# Shaping a nanobody against a DUF3243 protein

The starting design is a nanobody that rests its three binding loops, CDR1, CDR2 and CDR3, on a mostly helical surface of a DUF3243 domain-containing protein from Alicyclobacillaceae. All structures and binding effects described here are predicted by computation, not measured in a laboratory.

Target sequence: MNPESYIDDFSKWKEWLGDRVNQAHAVGMSDQQLEEAAVRLGTYLADKVDPANPQERLLAQMWDVSPKEDQRVLARTMINLVSKDQQTKH

Starting nanobody: EVQLLESGGGEVQPGGSLRLSCAASGFSVSSFYMSWYRQAPGKQREWVSTIDEGGSTKYAESVKGRFTISRDNAKNTLYLQMSSLRAEDTAVYYCAADLFFPPPEDDPDDNYADYWGQGTLVTVKP

Predicted complex (target, then binder):
Amino acid sequence: MNPESYIDDFSKWKEWLGDRVNQAHAVGMSDQQLEEAAVRLGTYLADKVDPANPQERLLAQMWDVSPKEDQRVLARTMINLVSKDQQTKH
Amino acid sequence: EVQLLESGGGEVQPGGSLRLSCAASGFSVSSFYMSWYRQAPGKQREWVSTIDEGGSTKYAESVKGRFTISRDNAKNTLYLQMSSLRAEDTAVYYCAADLFFPPPEDDPDDNYADYWGQGTLVTVKP
């Protein structure tokens, strides 16, 4: 199941990303490793996928105009967002 | 600690068969995108095949119909069954694991993964 498989539904994409973040912590991936992997994923999705929904389009536009250091901040923010959403689910 | 250990490489005649194994530790092979890559002498490492968490498989065009990727979750081991081997299949074969990102089928030069094995040499004699 590819990250492209979930990009048409922002809620499902967030859930998928949250599950991947949990798995990264379970195998002992450092925060720096996780952020670097998230930057690679974001760059892949912005270059290879045309998101159908407005939330993902905005993220892609912000990604495209951001230098690497800002892309890292965006990735960190998304990791925090999906981690908070996972903690509030029952 | 995540580790990947390949085995099963060796010398084989053209048209022959060989099975590679990759023993994983520190994670479950069913939780990652598991891939095989290869690097021929003097060339860049290239993607060969991937199996995803659900068991769906993908192959590089150059090996379709000849190679089969599989895994045994109970043994935590990834396999590559190679058949109809050719001289151009000579390479060091690497096991790889990636949590977020499967190798793209249409960009075989994209050879990034989160974890790599040390490799096992396959030589197809002329």

Numbering runs sequentially along each chain, without an antibody scheme, and residues belong to the nanobody unless marked as the target's.

In CDR3, Phe100 lies among target Trp16, Leu17, Arg20, Leu34 and Ala37, while Leu99 meets target Arg20, Gln23, Ala24 and Met29. Target Arg20 also forms backbone hydrogen bonds with Ser31 and Leu99, and a salt bridge with Glu53. Each trial modifies the best design so far, called the reference, and is compared with it.

## 1. D52L

Asp52 in CDR2 has no stable contact with the target, so what happens when D52L makes it hydrophobic? Predicted binding is essentially unchanged, and the reference stays. Leu52 finds no steady partner either, which probably leaves its nonpolar surface little to contribute.

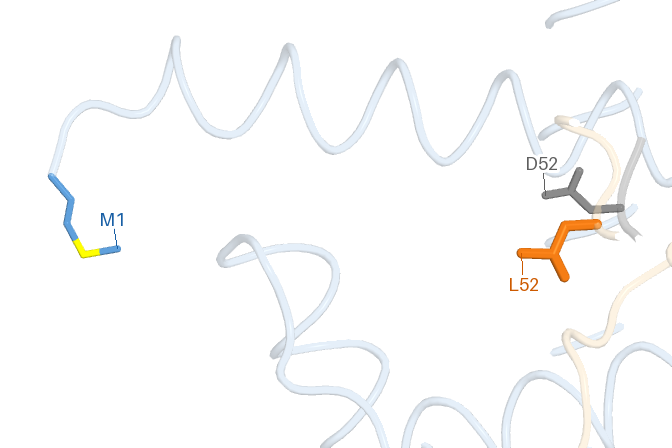
The D52L change is shown near target Met1, with the old side chain gray, the new one orange and target residues blue. These views use one predicted model apiece and draw its polar contacts as dashes; the text counts only contacts that most of the models share.

## 2. K58Y

Lys58 in CDR2 also lacks a steady partner. What does K58Y do by replacing its flexible, charged chain with a ring? The change is predicted to stabilize the complex and enters the reference. Tyr58 only grazes target Asn2, too little to explain the gain.

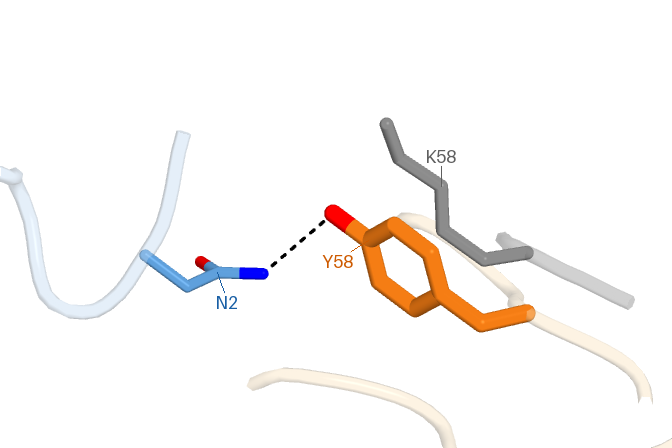
K58Y is shown with target Asn2.

## 3. S28T, E53P, Y58K, P103G

Ser28 and Pro103 make no lasting contact in this reference, while Glu53 brushes target Trp16 and Tyr58 target Asn2. How do S28T, E53P, Y58K and P103G fare together? They leave predicted binding about the same and are not kept.

Thr28 stays free, Pro53 grazes target Met1 and Arg20, and Lys58 brushes target Asn2. Gly103 just reaches target Tyr44, against which Phe101 now packs. That contact might offset the return of lysine.

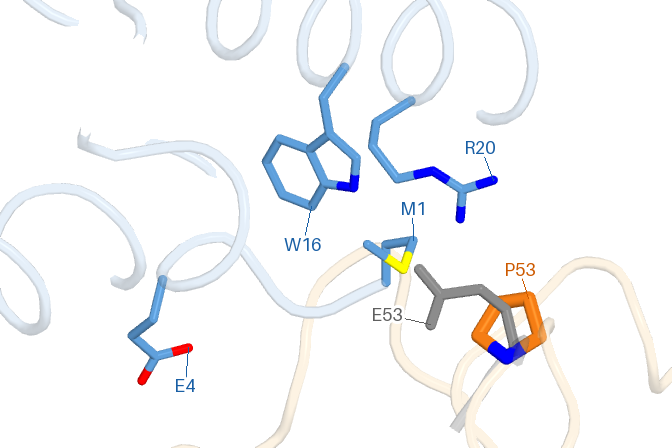
E53P is shown with target Met1, Glu4, Trp16 and Arg20.

## 4. Y112D

Tyr112 in CDR3 leans on target Arg40. What if Y112D offers that arginine a negative charge? Predicted binding holds steady, and the reference keeps tyrosine. Asp112 forms a salt bridge with target Arg40, apparently an even trade for the packing, perhaps because charges must shed water to pair.

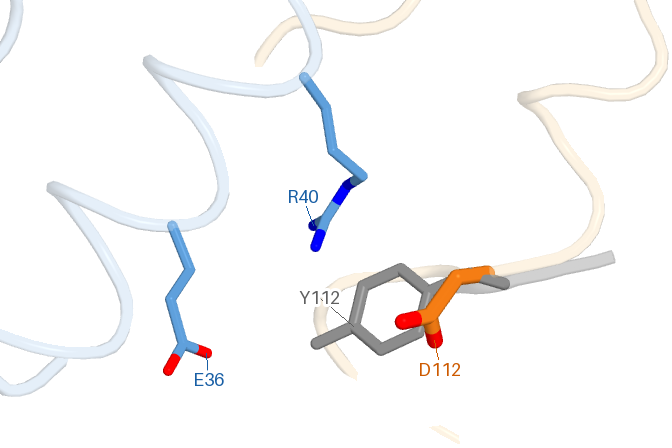
Y112D is shown with target Glu36 and Arg40.

## 5. F27V, F32Y, F100W

In CDR1, Phe27 skims target Gln23 and Val27, and Phe32 packs against both. Phe100 fills a pocket lined by target Trp16, Leu17, Arg20, Leu34, Ala37, Ala38 and Leu41. What follows from F27V, F32Y and F100W?

Predicted binding is greatly reduced, and the set is dropped. The nanobody cannot be placed reliably on the target. Tryptophan may fit the pocket poorly, though the CDR1 changes could also be responsible.

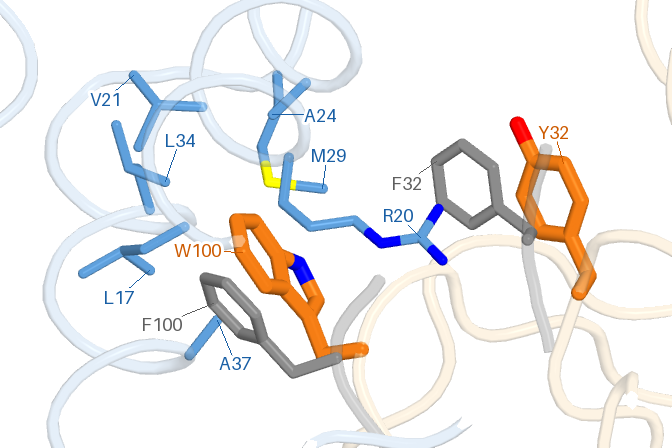
F100W and F32Y are shown with target residues including Leu17, Arg20, Leu34 and Ala37.

## 6. E53Y, L99S, F101Y, Y115W

Glu53 brushes target Trp16, and Leu99 covers target Arg20, Gln23, Ala24 and Met29. Further along CDR3, Phe101 meets target Pro3, Arg40 and Leu41, and Tyr115 target Met29. Where do E53Y, L99S, F101Y and Y115W lead? They are predicted to destabilize the complex, so the reference stands.

Tyr53 gains packing and hydrogen bonds with target Met1 and Trp16. However, Ser99 keeps only its backbone hydrogen bond, Tyr101 retains only target Arg40, and Trp115 moves to target Val27. The lost hydrophobic packing plausibly outweighs the gains.

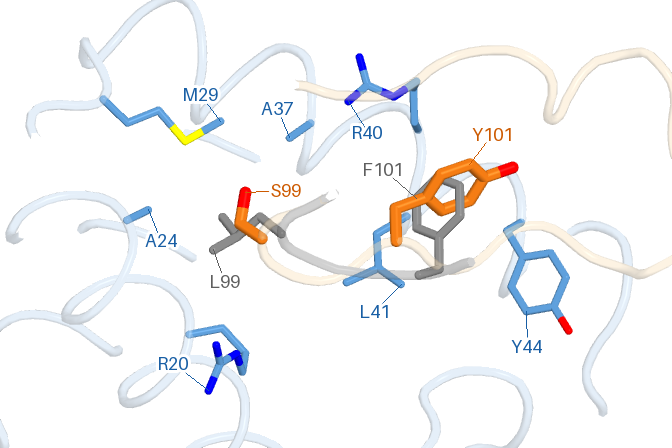
L99S and F101Y are shown with target residues including Arg20, Met29, Arg40 and Leu41.

## 7. D52H, F100Y, D106Y, Y112D

Asp52 and Asp106 lightly touch target Asn2 and Lys48, respectively, while Phe100 occupies its pocket and Tyr112 rests on target Arg40. What comes of D52H, F100Y, D106Y and Y112D?

The combination is predicted to destabilize the complex severely and is discarded. No dependable bound arrangement emerges. Y112D was neutral alone, and burying the Tyr100 hydroxyl in a largely nonpolar pocket is a plausible cause, though not an isolated one.

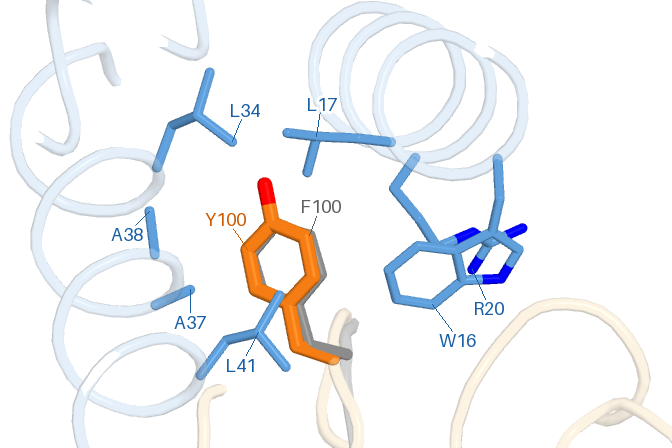
F100Y is shown with target residues including Trp16, Leu17, Ala37 and Leu41.

## 8. S31T, F101P, E105D

Ser31 hydrogen-bonds to target Arg20 and touches target Gln23, Phe101 lies against target Pro3, Arg40 and Leu41, and Glu105 has no steady partner. How does the complex respond to S31T, F101P and E105D? Predicted binding is improved, and all three join the reference.

Thr31 preserves serine's contacts, Pro101 packs against target Pro3 and Trp16, and both Asp105 and the unchanged Asp110 form salt bridges with target Lys48. The charge pairs may help, as may a loop stiffened by proline, but their effects cannot be separated.

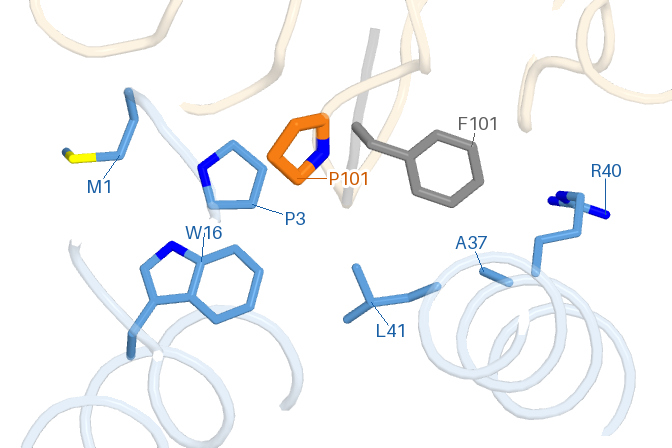
F101P is shown with target residues including Pro3, Trp16, Arg40 and Leu41.

## 9. F27Y, F100Q, P101Y

Phe27 grazes target Val27, Phe100 sits in its pocket, and Pro101 meets target Pro3 and Trp16. What is the effect of F27Y, F100Q and P101Y? Predicted binding is sharply reduced, and none is kept. The variant's position is too uncertain to assign contacts. Polar glutamine is probably a poor substitute for a buried ring, although losing proline may also matter.

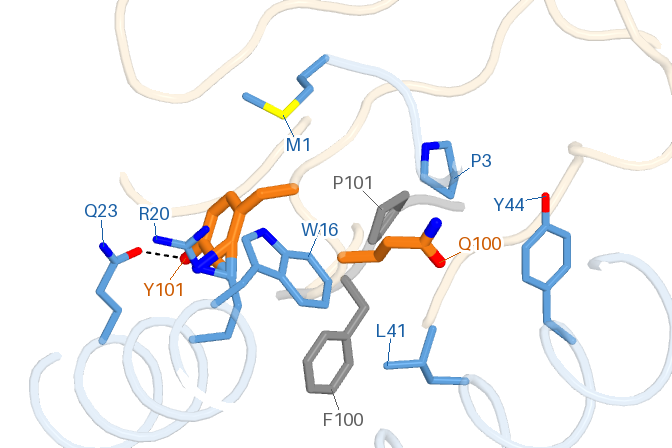
F100Q and P101Y are shown with target residues including Pro3, Trp16, Arg20 and Leu41.

## 10. F32M, L99K, F100S

Phe32 rests on target Val27, Leu99 covers the patch around target Ala24 and Met29, and Phe100 fills the adjoining pocket. What do F32M, L99K and F100S bring? They are predicted to destabilize the complex strongly and are set aside.

No trustworthy placement results. Serine would likely leave the pocket mostly empty, while lysine would bring positive charge close to target Arg20.

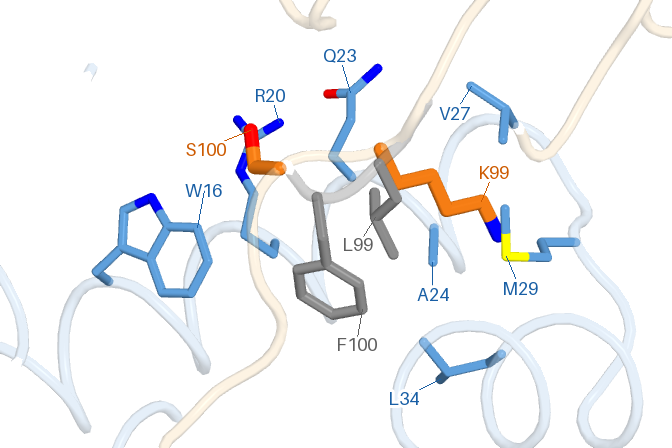
F100S and L99K, laid onto the earlier design's pose, are shown with target residues including Trp16, Arg20, Ala24 and Met29.

## 11. Y115V

Tyr115, at the end of CDR3, lies against target Met29. How does the smaller, branched side chain of Y115V compare? Predicted binding is greatly reduced, so tyrosine stays. Val115 makes no lasting contact, and Leu99 loses its packing with target Gln23. This suggests that the tyrosine both covers the methionine and supports the loop's position.

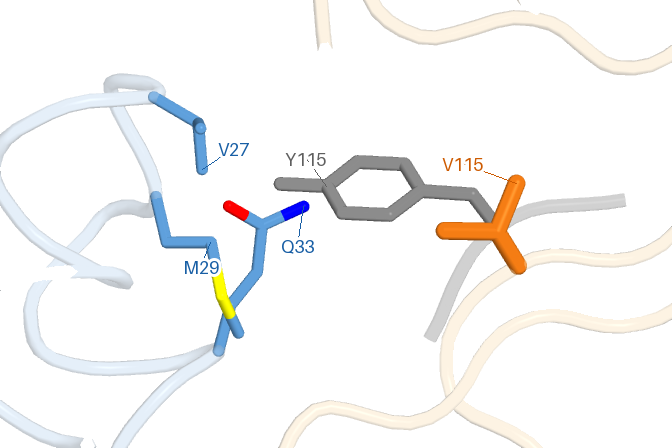
Y115V is shown with target Val27, Met29 and Gln33.

## 12. E53L, G54D, L99V, P103N

Here Glu53 forms a salt bridge with target Arg20, Gly54 has no steady contact, Leu99 covers its patch, and Pro103 meets target Tyr44. What happens with E53L, G54D, L99V and P103N? Together they are predicted to stabilize the complex, giving a new reference.

Leu53 packs against target Arg20, Asp54 stays free, and Asn103 still meets target Tyr44. Val99 gives up target Gln23 but keeps its other contacts, and Phe100 regains target Leu34. The smaller valine may let its neighbor settle better, though no single change can claim the gain.

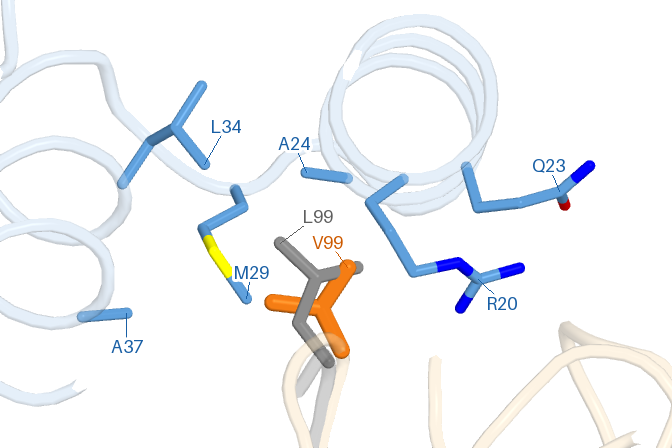
L99V is shown with target residues including Arg20, Ala24, Met29 and Leu34.

## 13. F32Y, V99L, Y112P, Y115F

Phe32 contacts target Gln23 and Val27, and Val99 target Arg20, Ala24 and Met29. Tyr112 rests on target Arg40, and Tyr115 on target Val27 and Met29. How do F32Y, V99L, Y112P and Y115F play out? Predicted binding is reduced, and the reference is retained.

Tyr32 adds a hydrogen bond to the backbone of target Gln23, a residue that Leu99 reaches again. Pro112 leaves target Arg40 to Asn111, Phe115 loses target Met29, and Tyr58 and Pro104 both lose target Met1. These scattered losses may reflect a less favorable loop shape.

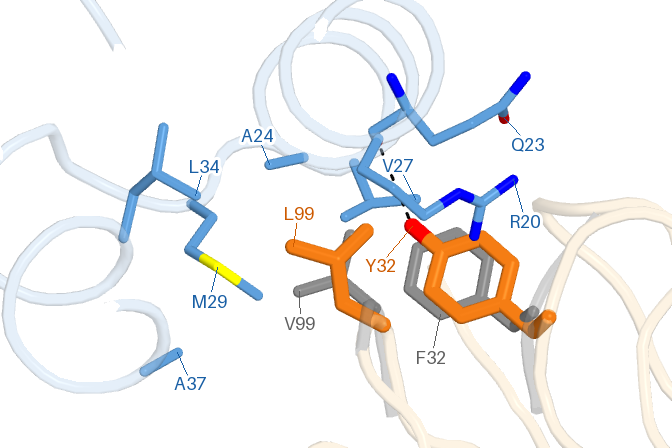
V99L and F32Y are shown with target residues including Arg20, Gln23, Val27 and Met29.

## 14. Y58G

Tyr58 now packs against target Met1. What if Y58G removes the side chain altogether? Predicted binding is about unchanged, and the reference stays. Gly58 has no steady contact, while Asp114 gains a backbone hydrogen bond with target Gln33. Either the lost packing is worth little or the new bond compensates.

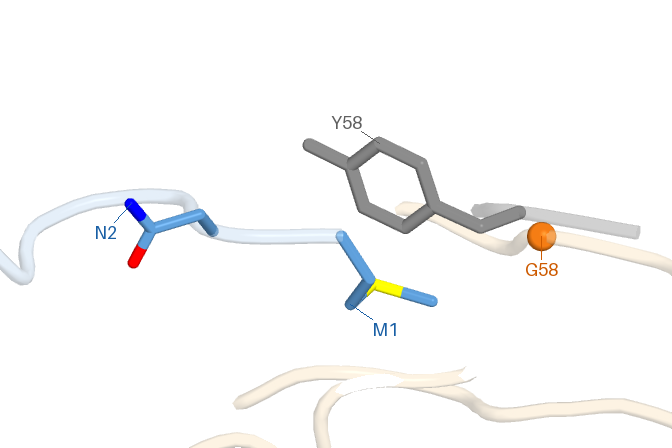
Y58G is shown with target Met1 and Asn2.

## 15. Y58F, V99Y, F100M, P101I

Tyr58 touches target Met1, Val99 and Phe100 occupy their patch and pocket, and Pro101 meets target Trp16. What results from Y58F, V99Y, F100M and P101I? The set is predicted to destabilize the complex greatly and is not carried forward.

The nanobody shifts, and Phe58 has no steady partner. Tyr99 spreads to target Val27 and Leu34, Ile101 turns to target Arg40, Leu41 and Tyr44, and Met100 keeps only target Leu17, Ala37 and Leu41. Tyr33 also loses its hydrogen bond to target Trp16. Shape, as well as hydrophobicity, seems to matter along this stretch.

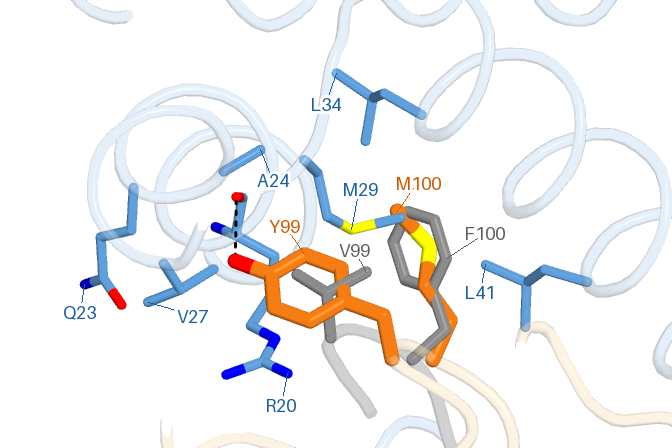
F100M and V99Y are shown with target residues including Arg20, Val27, Leu34 and Leu41.

## 16. P104V

Pro104 in CDR3 rests against target Met1. What does P104V do by exchanging its rigid ring for a branched chain? Predicted binding stays level, and proline is kept. Val104 has no stable contact, suggesting that this packing contributes little.

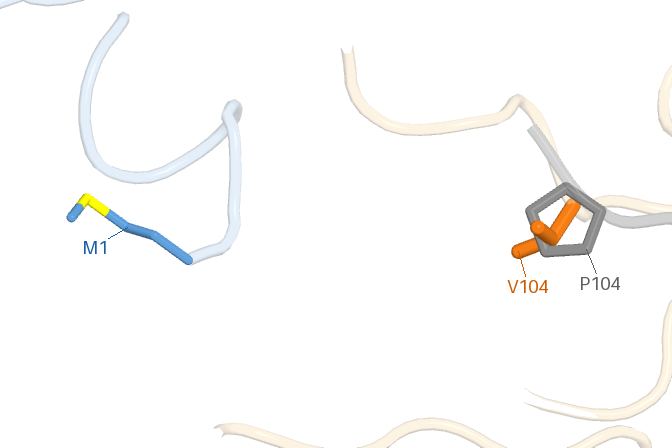
P104V is shown with target Met1.

## 17. Y58L

With Tyr58 lying against target Met1, how does the aliphatic side chain of Y58L perform? It leaves predicted binding much the same and is not adopted. Like glycine, Leu58 loses the contact without evident cost, so the ring appears dispensable in this reference.

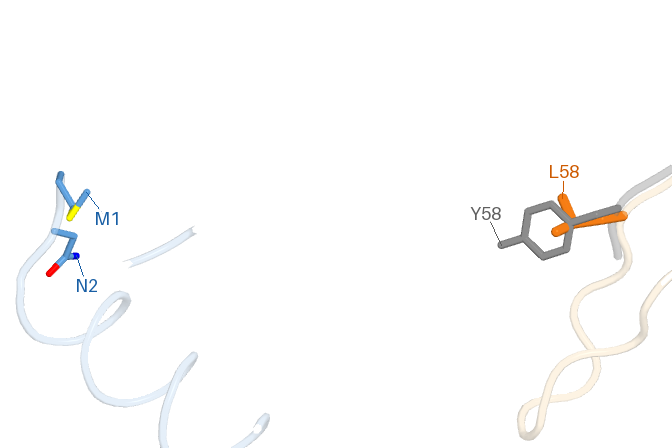
Y58L is shown with target Met1 and Asn2.

## The resulting design

The best design is the reference from trial 12: EVQLLESGGGEVQPGGSLRLSCAASGFSVSTFYMSWYRQAPGKQREWVSTIDLDGSTYYAESVKGRFTISRDNAKNTLYLQMSSLRAEDTAVYYCAADVFPPNPDDDPDDNYADYWGQGTLVTVKP

It carries S31T, E53L, G54D, K58Y, L99V, F101P, P103N and E105D. Predicted binding is greatly improved over the start, with moderate confidence in the modelled interface.

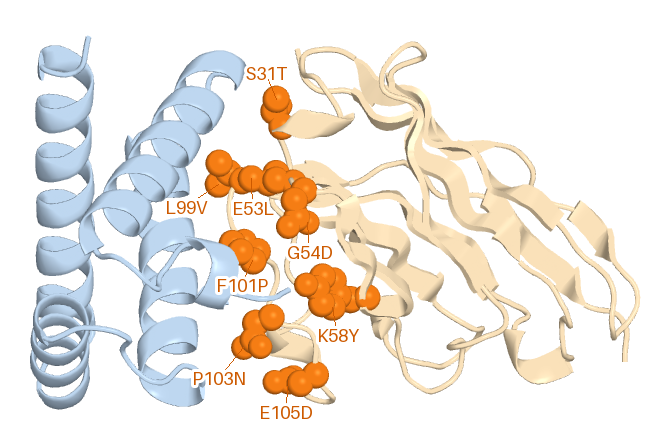
The whole final complex is shown with the target pale blue, the nanobody pale orange and side chains that differ from the start as orange spheres.

## What this target wants from a binder

The predictions favor a closely fitted hydrophobic center, with Phe100 in the pocket around target Trp16, Leu17, Leu34 and Leu41. Every variant replacing it has much weaker predicted binding, although each also carries other changes. Position 99 suits a modest aliphatic side chain, valine or leucine, against target Ala24 and Met29. The clearest single-change evidence supports Tyr115, whose ring reaches target Met29.

Around that center, the favored design holds target Arg20 through backbone hydrogen bonds from Thr31 and Val99 and packing from Leu53. Phe32 covers target Val27, while Tyr33 and Pro101 meet target Trp16. Acidic residues near target Lys48 accompany one gain, but those salt bridges do not persist in the final model.

Positions 52, 58, 104 and 112 tolerate the single changes tried. The predictions argue against shrinking Tyr115, and against combinations that put polar or bulkier residues at 99 and 100, even when new hydrogen bonds form nearby.